# A nanobody against RaiA

The target is RaiA, the ribosome-associated translation inhibitor, from Gemmatimonadota. The site spans a helix face running from Glu14 to Gln29 and the neighbouring N-terminal strand.

Target sequence: MRTTISVRHCEVSEALRERAVAVTARLAQLSPHALGATVVYDMSPTAHTAEIRLHARGRRMLVGMGKGVDHRSALDRAEAKLRGQLVKAGHARQQARRSPAARRPSRTT

Starting nanobody (122 residues): QVQLQESGGGLVQAGGSLRLSCAASGNTSGIGFMGWYRQAPGKEREFVAGITRSGSPDYADSVKGRFTISRDNAKNTVYLQMNSLKPEDTAVYYCAVFTFRYGRNTDVEQYWGQGTQVTVSS

Structure prediction before any mutation:
Amino acid sequence: MRTTISVRHCEVSEALRERAVAVTARLAQLSPHALGATVVYDMSPTAHTAEIRLHARGRRMLVGMGKGVDHRSALDRAEAKLRGQLVKAGHARQQARRSPAARRPSRTT
Amino acid sequence: QVQLQESGGGLVQAGGSLRLSCAASGNTSGIGFMGWYRQAPGKEREFVAGITRSGSPDYADSVKGRFTISRDNAKNTVYLQMNSLKPEDTAVYYCAVFTFRYGRNTDVEQYWGQGTQVTVSS
């Protein structure tokens, strides 16, 4: 998996770049075919921001954005949001696998 | 290109200890985050522990308090001390090294070792 870190309208430490990699590596474990990730550190008028984009084979890109008093907390909130999306997607797949026969339309052949 | 050499795996009784080592060689400039992942038969590879260049560790919940990660930047080597081992720790353990290239964006390349087997018998 490839990871790209972009920094917009701010400066971030080497430690924050390394933390972004640790976060995306954890999130990739919840996505069976993760191909790449992008982390964008930025500023809004009112907050430090971090956005995590995770792309997996056969899926649309998932995006989590967080805001905080610093970039570390913004990143942690972005992780939490994206983790929730990944868990929800996993539950939907499990429910579809458990019920496909029960929901299958009758066939006339 | 970065080459990784893992060592320290083996067979151990439950409650025992092992220490894994992973040395990086080749083009080692830009090495930042280093870590360990594991894969049990029939499971996906999972994060175990990682450590930043400055020495800040991170652990999966399942190993906190039992495993300790450390690194020697002069030797480009990462260590995983595994204590109080349980049968569920049985897996192939992979060293991972992440290189950082700074420019307009920061690009990160990841490199993997061949894996070392850890087997914990009850």

Numbering is sequential along each chain, with no antibody scheme. All structures and binding effects are computed estimates that experiments would have to confirm. Each step changes the best design so far, the incumbent, and is judged against it. Changed residues always belong to the binder.

## The helix face and the strand edge

Step 1 combines F33Y, R53Y and F98L. Phe33 in CDR1 rests on the target's Val21 and Ala22, and Phe98 in CDR3 also meets Val21. Arg53 in CDR2 forms a salt bridge with target Glu14 and a backbone hydrogen bond to Glu18. It would seem that the trio leaves predicted affinity much lower. No reliable pose emerges, so no single change can be blamed.

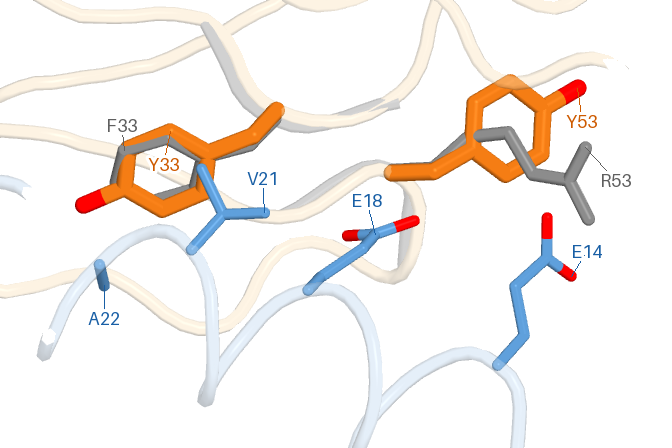
F33Y and R53Y, laid onto the earlier pose near target Glu14, Glu18, Val21 and Ala22, with old side chains gray, new ones orange and target residues blue. Here and below, any dashes link polar atoms that lie close in one sampled model; the description keeps to bonds found in a majority of the models.

Step 2 makes F100L and D107E in CDR3. Phe100 lies against the target's Arg17, Glu18 and Val21, while Asp107 hydrogen-bonds to its Thr4. The pair, compared with the incumbent, is predicted to enhance affinity, and both are kept. Leu100 retains Arg17 and Glu18, and the longer Glu107 adds packing against Thr4 to the hydrogen bond. Either change could account for the gain.

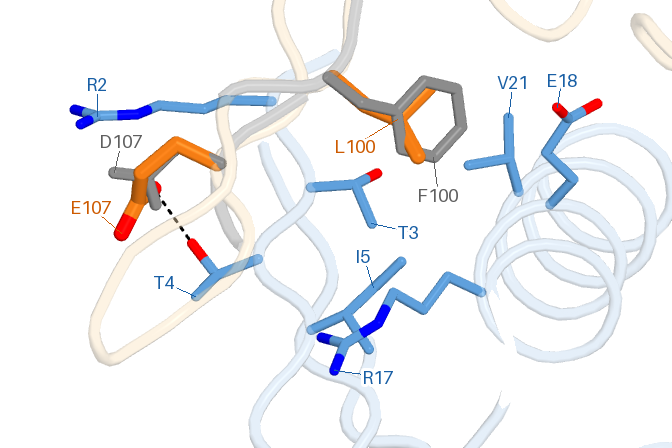
F100L and D107E with target Arg2 through Ile5, Arg17, Glu18 and Val21.

Step 3 is F98Y, adding a hydroxyl to a ring that touches target Val21. The computed outcome is essentially no change, and Phe98 stays. Tyrosine makes the same contact, and the binder's Phe47 gains a backbone hydrogen bond to target Gln29. The ring probably does the work at position 98.

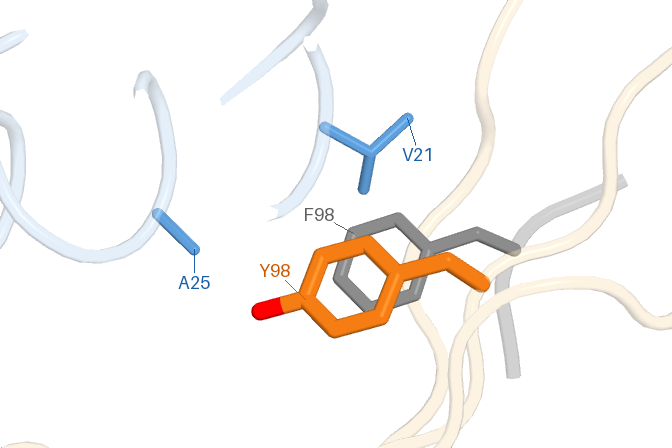
F98Y beside target Val21 and Ala25.

Step 4 tries F33Y alone, on the ring covering target Val21 and Ala22. With F33Y, the binder is predicted to bind more tightly, and this becomes the incumbent. Tyr33 touches the same residues, so the contacts do not explain the gain. The result does suggest that the trouble in step 1 involved R53Y, F98L or the combination.

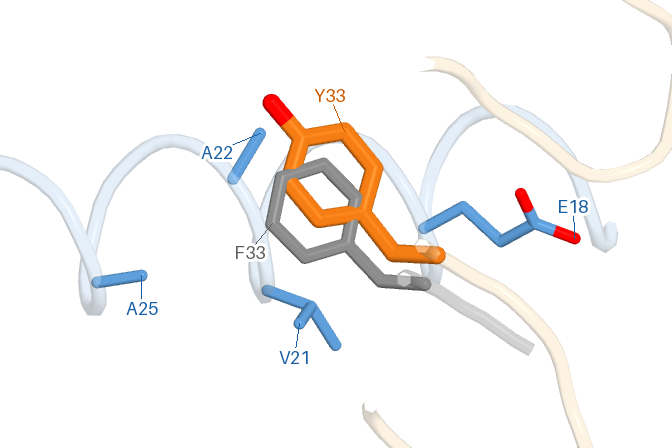
F33Y with target Glu18, Val21, Ala22 and Ala25.

## The loops around the helix

Step 5 is G32I, at a CDR1 glycine that only grazes target Glu18. Probably, G32I leaves the binder binding less tightly in the model, and it is dropped. Ile32 packs against Glu18 and Val21, but the pose shifts. New contacts form, including binder Tyr33 with target Ala25, while the binder's Tyr37, Arg53 and Leu100 lose contacts with Gln29, Glu18 and Val21 respectively. Added bulk here seems to displace the neighbours, so a new contact need not be a net gain.

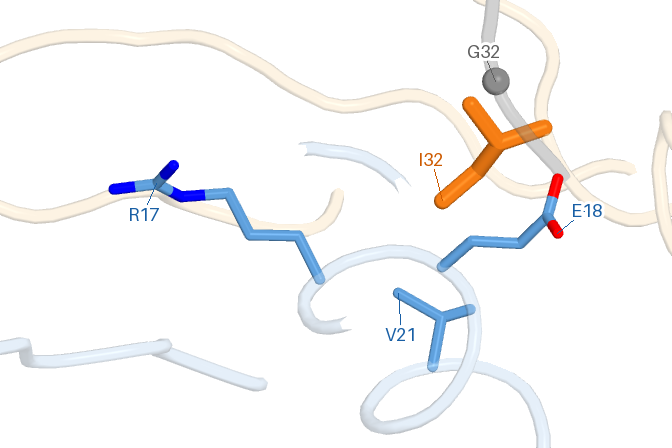
G32I with target Arg17, Glu18 and Val21.

Step 6 is R101S, at a CDR3 residue with no lasting target contact. The substitution is predicted to be neutral for affinity and is not kept. Serine makes no steady contact either, which likely explains why the charge is dispensable.

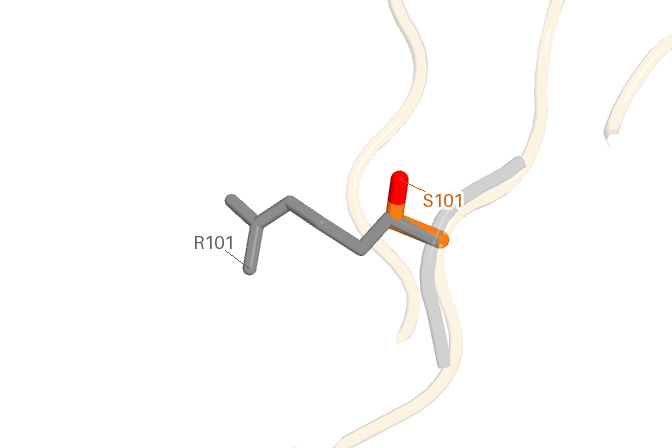
R101S, with no target residue close enough to draw.

Step 7 combines G32Y, D58G and E107K. Gly32 brushes target Glu18, Asp58 in CDR2 forms a salt bridge with target Arg26, and Glu107 bonds to and packs against Thr4. It would seem that these changes leave predicted affinity far lower, and they are discarded. The model finds no dependable pose. Crowding at 32, a lost salt bridge and a reversed charge are all plausible causes.

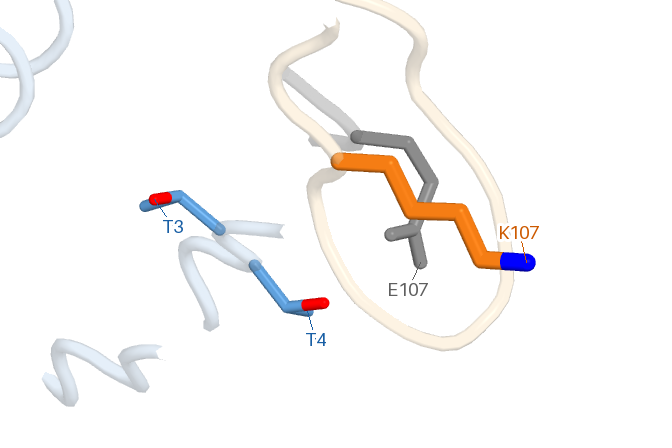
E107K, laid onto the earlier pose, with target Thr3 and Thr4.

Step 8 makes S29F, S56E and F98Y. Ser29 in CDR1 and Ser56 in CDR2 have no steady contacts, while Phe98 now rests on target Val21 and Ala25. The set, compared with the incumbent, is predicted to enhance affinity, and all three carry forward. Phe29 makes no steady contact and Tyr98 keeps the old packing. Glu56 forms a salt bridge with target Arg72, and the binder's Glu109 gains one with Arg2. Since F98Y alone was neutral earlier, these charge pairs are an attractive explanation, though S56E is never tested alone.

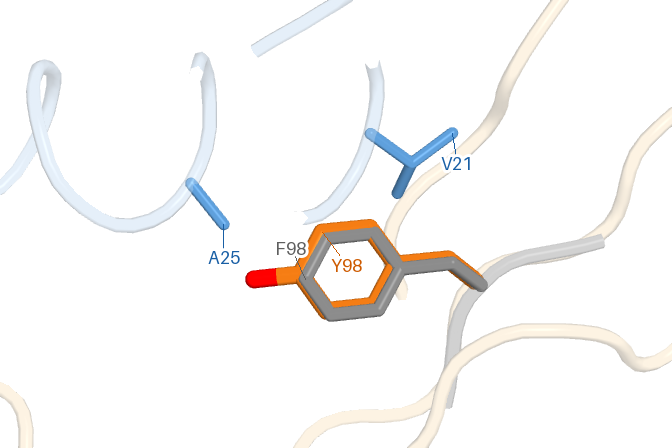
F98Y next to target Val21 and Ala25.

## CDR2 and the strand-side CDR3

Step 9 pairs P57A with E107D. Pro57 in CDR2 has no regular target contact, and Glu107 holds target Thr4. The computed outcome for engagement is about unchanged, so the incumbent stands. Ala57 also stays clear, the shorter Asp107 only skims Thr3 and Thr4, and binder Asp58 gains a salt bridge with target Arg19. Either that bridge compensates or the length of the acid at 107 matters little.

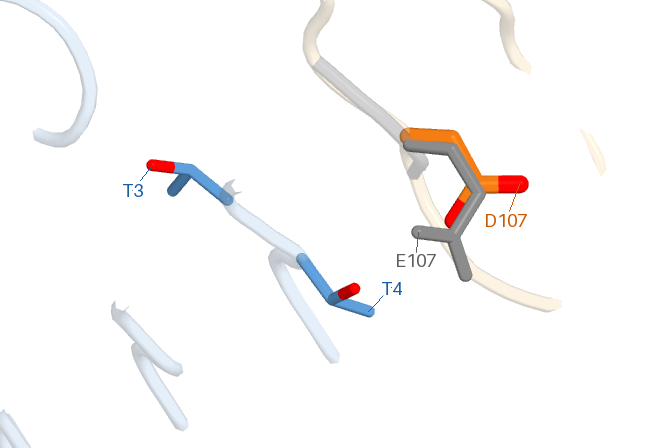
E107D with target Thr3 and Thr4.

Step 10 combines G32N, Y98M and E109W. Gly32 lies at the fringe of target Glu18, Tyr98 covers Val21 and Ala25, and Glu109 pairs with Arg2. With these changes, the binder is predicted to bind far less tightly, and none is kept. No trustworthy pose results. The variant enlarges position 32, removes a ring from the helix face and gives up a charge pair, and these effects cannot be separated.

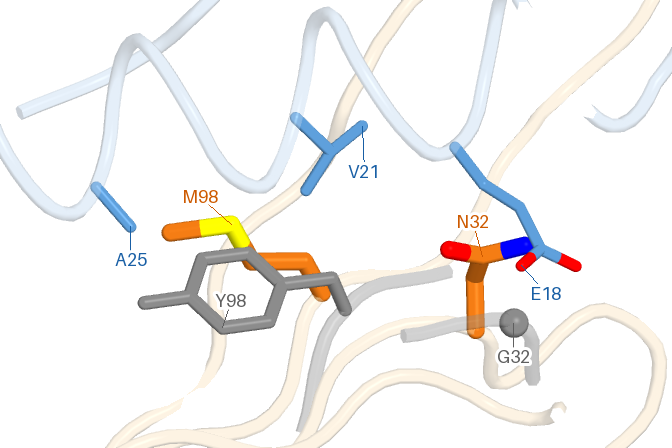
Y98M and G32N with target Glu18, Val21 and Ala25.

Step 11 makes R53L and N105S. Arg53 has a backbone hydrogen bond to target Glu18, while Asn105 packs along Thr4 and Ser6 and hydrogen-bonds to Ser6. Probably, the pair leaves the modelled binder binding less tightly, and the incumbent remains. Leu53 preserves the backbone bond, but Ser105 hardly reaches the strand. The shorter side chain at 105 is the visible suspect, although losing a positive charge near the target's glutamates may also count.

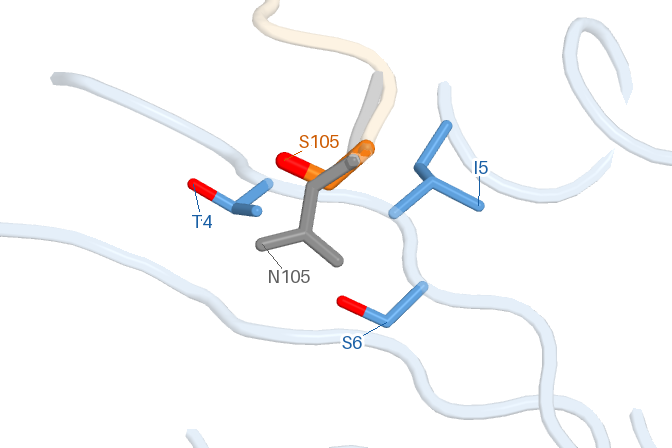
N105S with target Thr4, Ile5 and Ser6.

Step 12 tries R101S on the current incumbent, where Arg101 still has no steady contact. The substitution is predicted to be neutral, and arginine stays. Ser101 gains no contact, and the bridge from binder Glu109 to target Arg2 disappears, which suggests that this bridge contributes little.

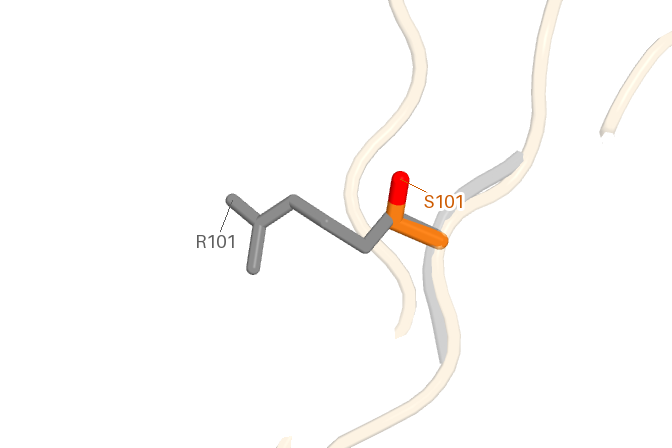
R101S, with no target residue within drawing range.

## Where strand meets helix

Step 13 is V108G. Val108 pairs backbone to backbone with target Thr3, and its side chain touches both Thr3 and Val21. It would seem that V108G leaves predicted affinity much lower, and it is rejected. Gly108 keeps the backbone bond but loses the packing. The binder's Tyr33 and Leu100 leave Val21 and meet Glu18, and Glu56 loses Arg72. Valine probably fills the space between strand and helix, steadying the surrounding contacts in a way the backbone bond alone cannot.

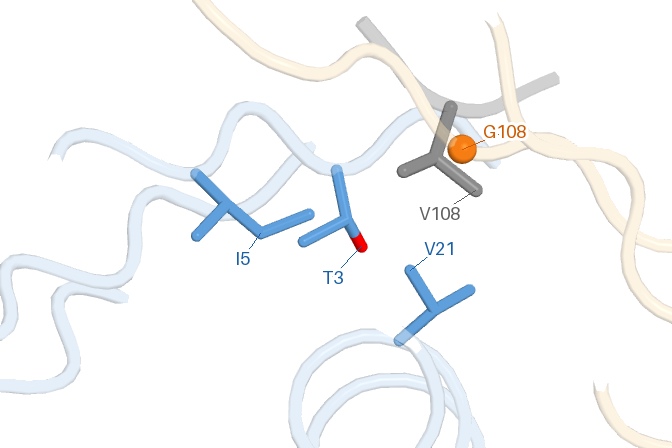
V108G with target Thr3, Ile5 and Val21.

Step 14 combines T52P, Y102D and V108I. Thr52 in CDR2 touches target Glu18, Tyr102 lies against Arg17, and Val108 spans Thr3 and Val21. The trio, compared with the incumbent, is predicted to reduce affinity sharply and is set aside. No convincing pose is found. Proline may distort CDR2, aspartate gives up a packing ring, and isoleucine may be too large, but none is isolated.

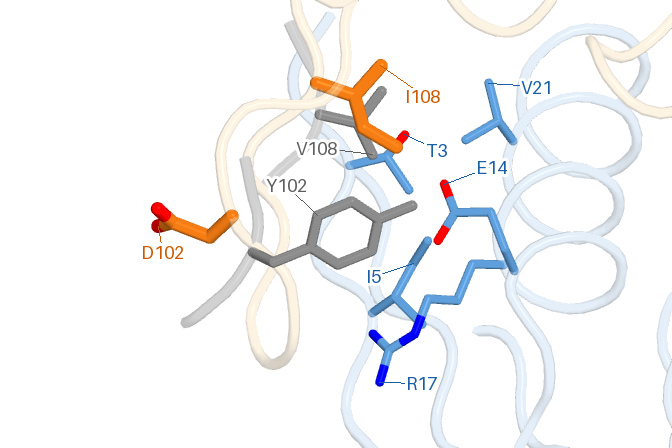
V108I and Y102D with target Thr3, Ile5, Glu14, Arg17 and Val21.

Step 15 makes Y102H and T106L. Tyr102 rests on target Arg17. Thr106 pairs its backbone with Ile5, packs on Ile5 and Arg17, and hydrogen-bonds to Arg17. The computed outcome for engagement is a large loss, and neither change is kept. The complex has no reliable pose. Leucine is bulkier than threonine and lacks its hydroxyl, which could upset this junction, but both this step and the previous one also replace Tyr102.

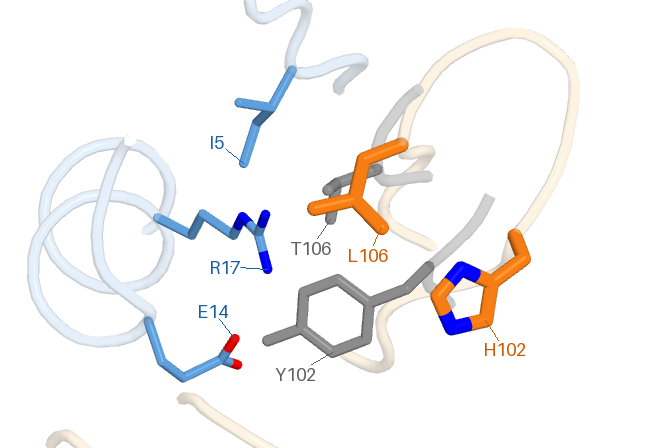
T106L and Y102H with target Ile5, Glu14 and Arg17.

Step 16 is T52L, at the threonine touching target Glu18. With T52L, the binder is predicted to bind about as tightly, and Thr52 stays. Leu52 keeps the contact, binder Arg53 gains a salt bridge with Glu18, and Tyr102 reaches target Glu14. The position seems to have room for leucine, though the added contacts bring no clear benefit.

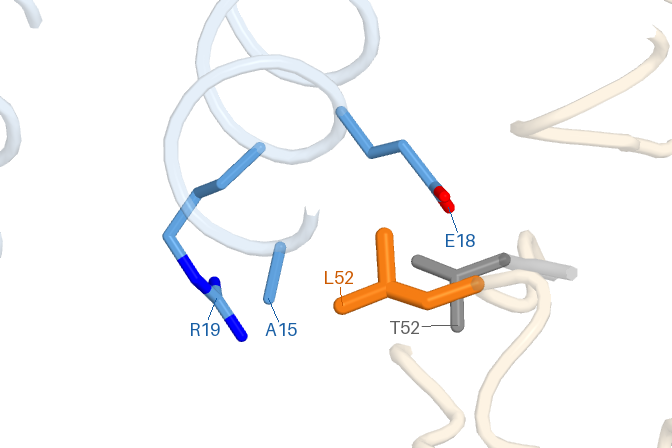
T52L with target Ala15, Glu18 and Arg19.

## The whole interface

The best design is the incumbent from step 8, carrying S29F, F33Y, S56E, F98Y, F100L and D107E. It is predicted to bind far better than the start, with a confidently modelled interface.

Final sequence: QVQLQESGGGLVQAGGSLRLSCAASGNTFGIGYMGWYRQAPGKEREFVAGITRSGEPDYADSVKGRFTISRDNAKNTVYLQMNSLKPEDTAVYYCAVYTLRYGRNTEVEQYWGQGTQVTVSS

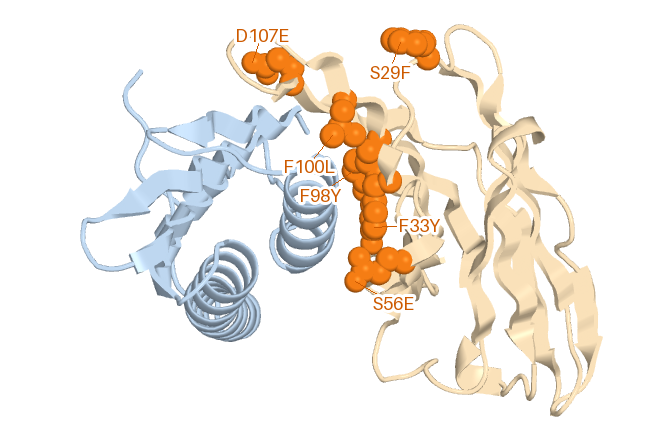
The final complex, with the target pale blue, the binder pale orange and side chains that differ from the start as orange spheres.

The predictions favor a binder that holds RaiA's strand and helix together. Along the strand, binder Thr106 and Val108 pair with the backbone of target Ile5 and Thr3, with valine's side chain also reaching Val21. Asn105 bonds to target Ser6, and either acid appears acceptable at 107.

On the helix, they favor nonpolar cover for target Val21, Ala22 and Ala25, supplied by tyrosine at 33, an aromatic ring at 98 and leucine at 100. Tyr102 lies against target Arg17. Around the rim, binder Glu56 and Asp58 complement target Arg72 and Arg26, while position 101 tolerates serine and position 52 leucine.

The clearest things to avoid are bulk at Gly32 and removal of the Val108 side chain. Replacing Arg53, Asp58, Tyr102, Asn105 or Thr106 also looks risky in these predictions, though that evidence comes only from combined changes.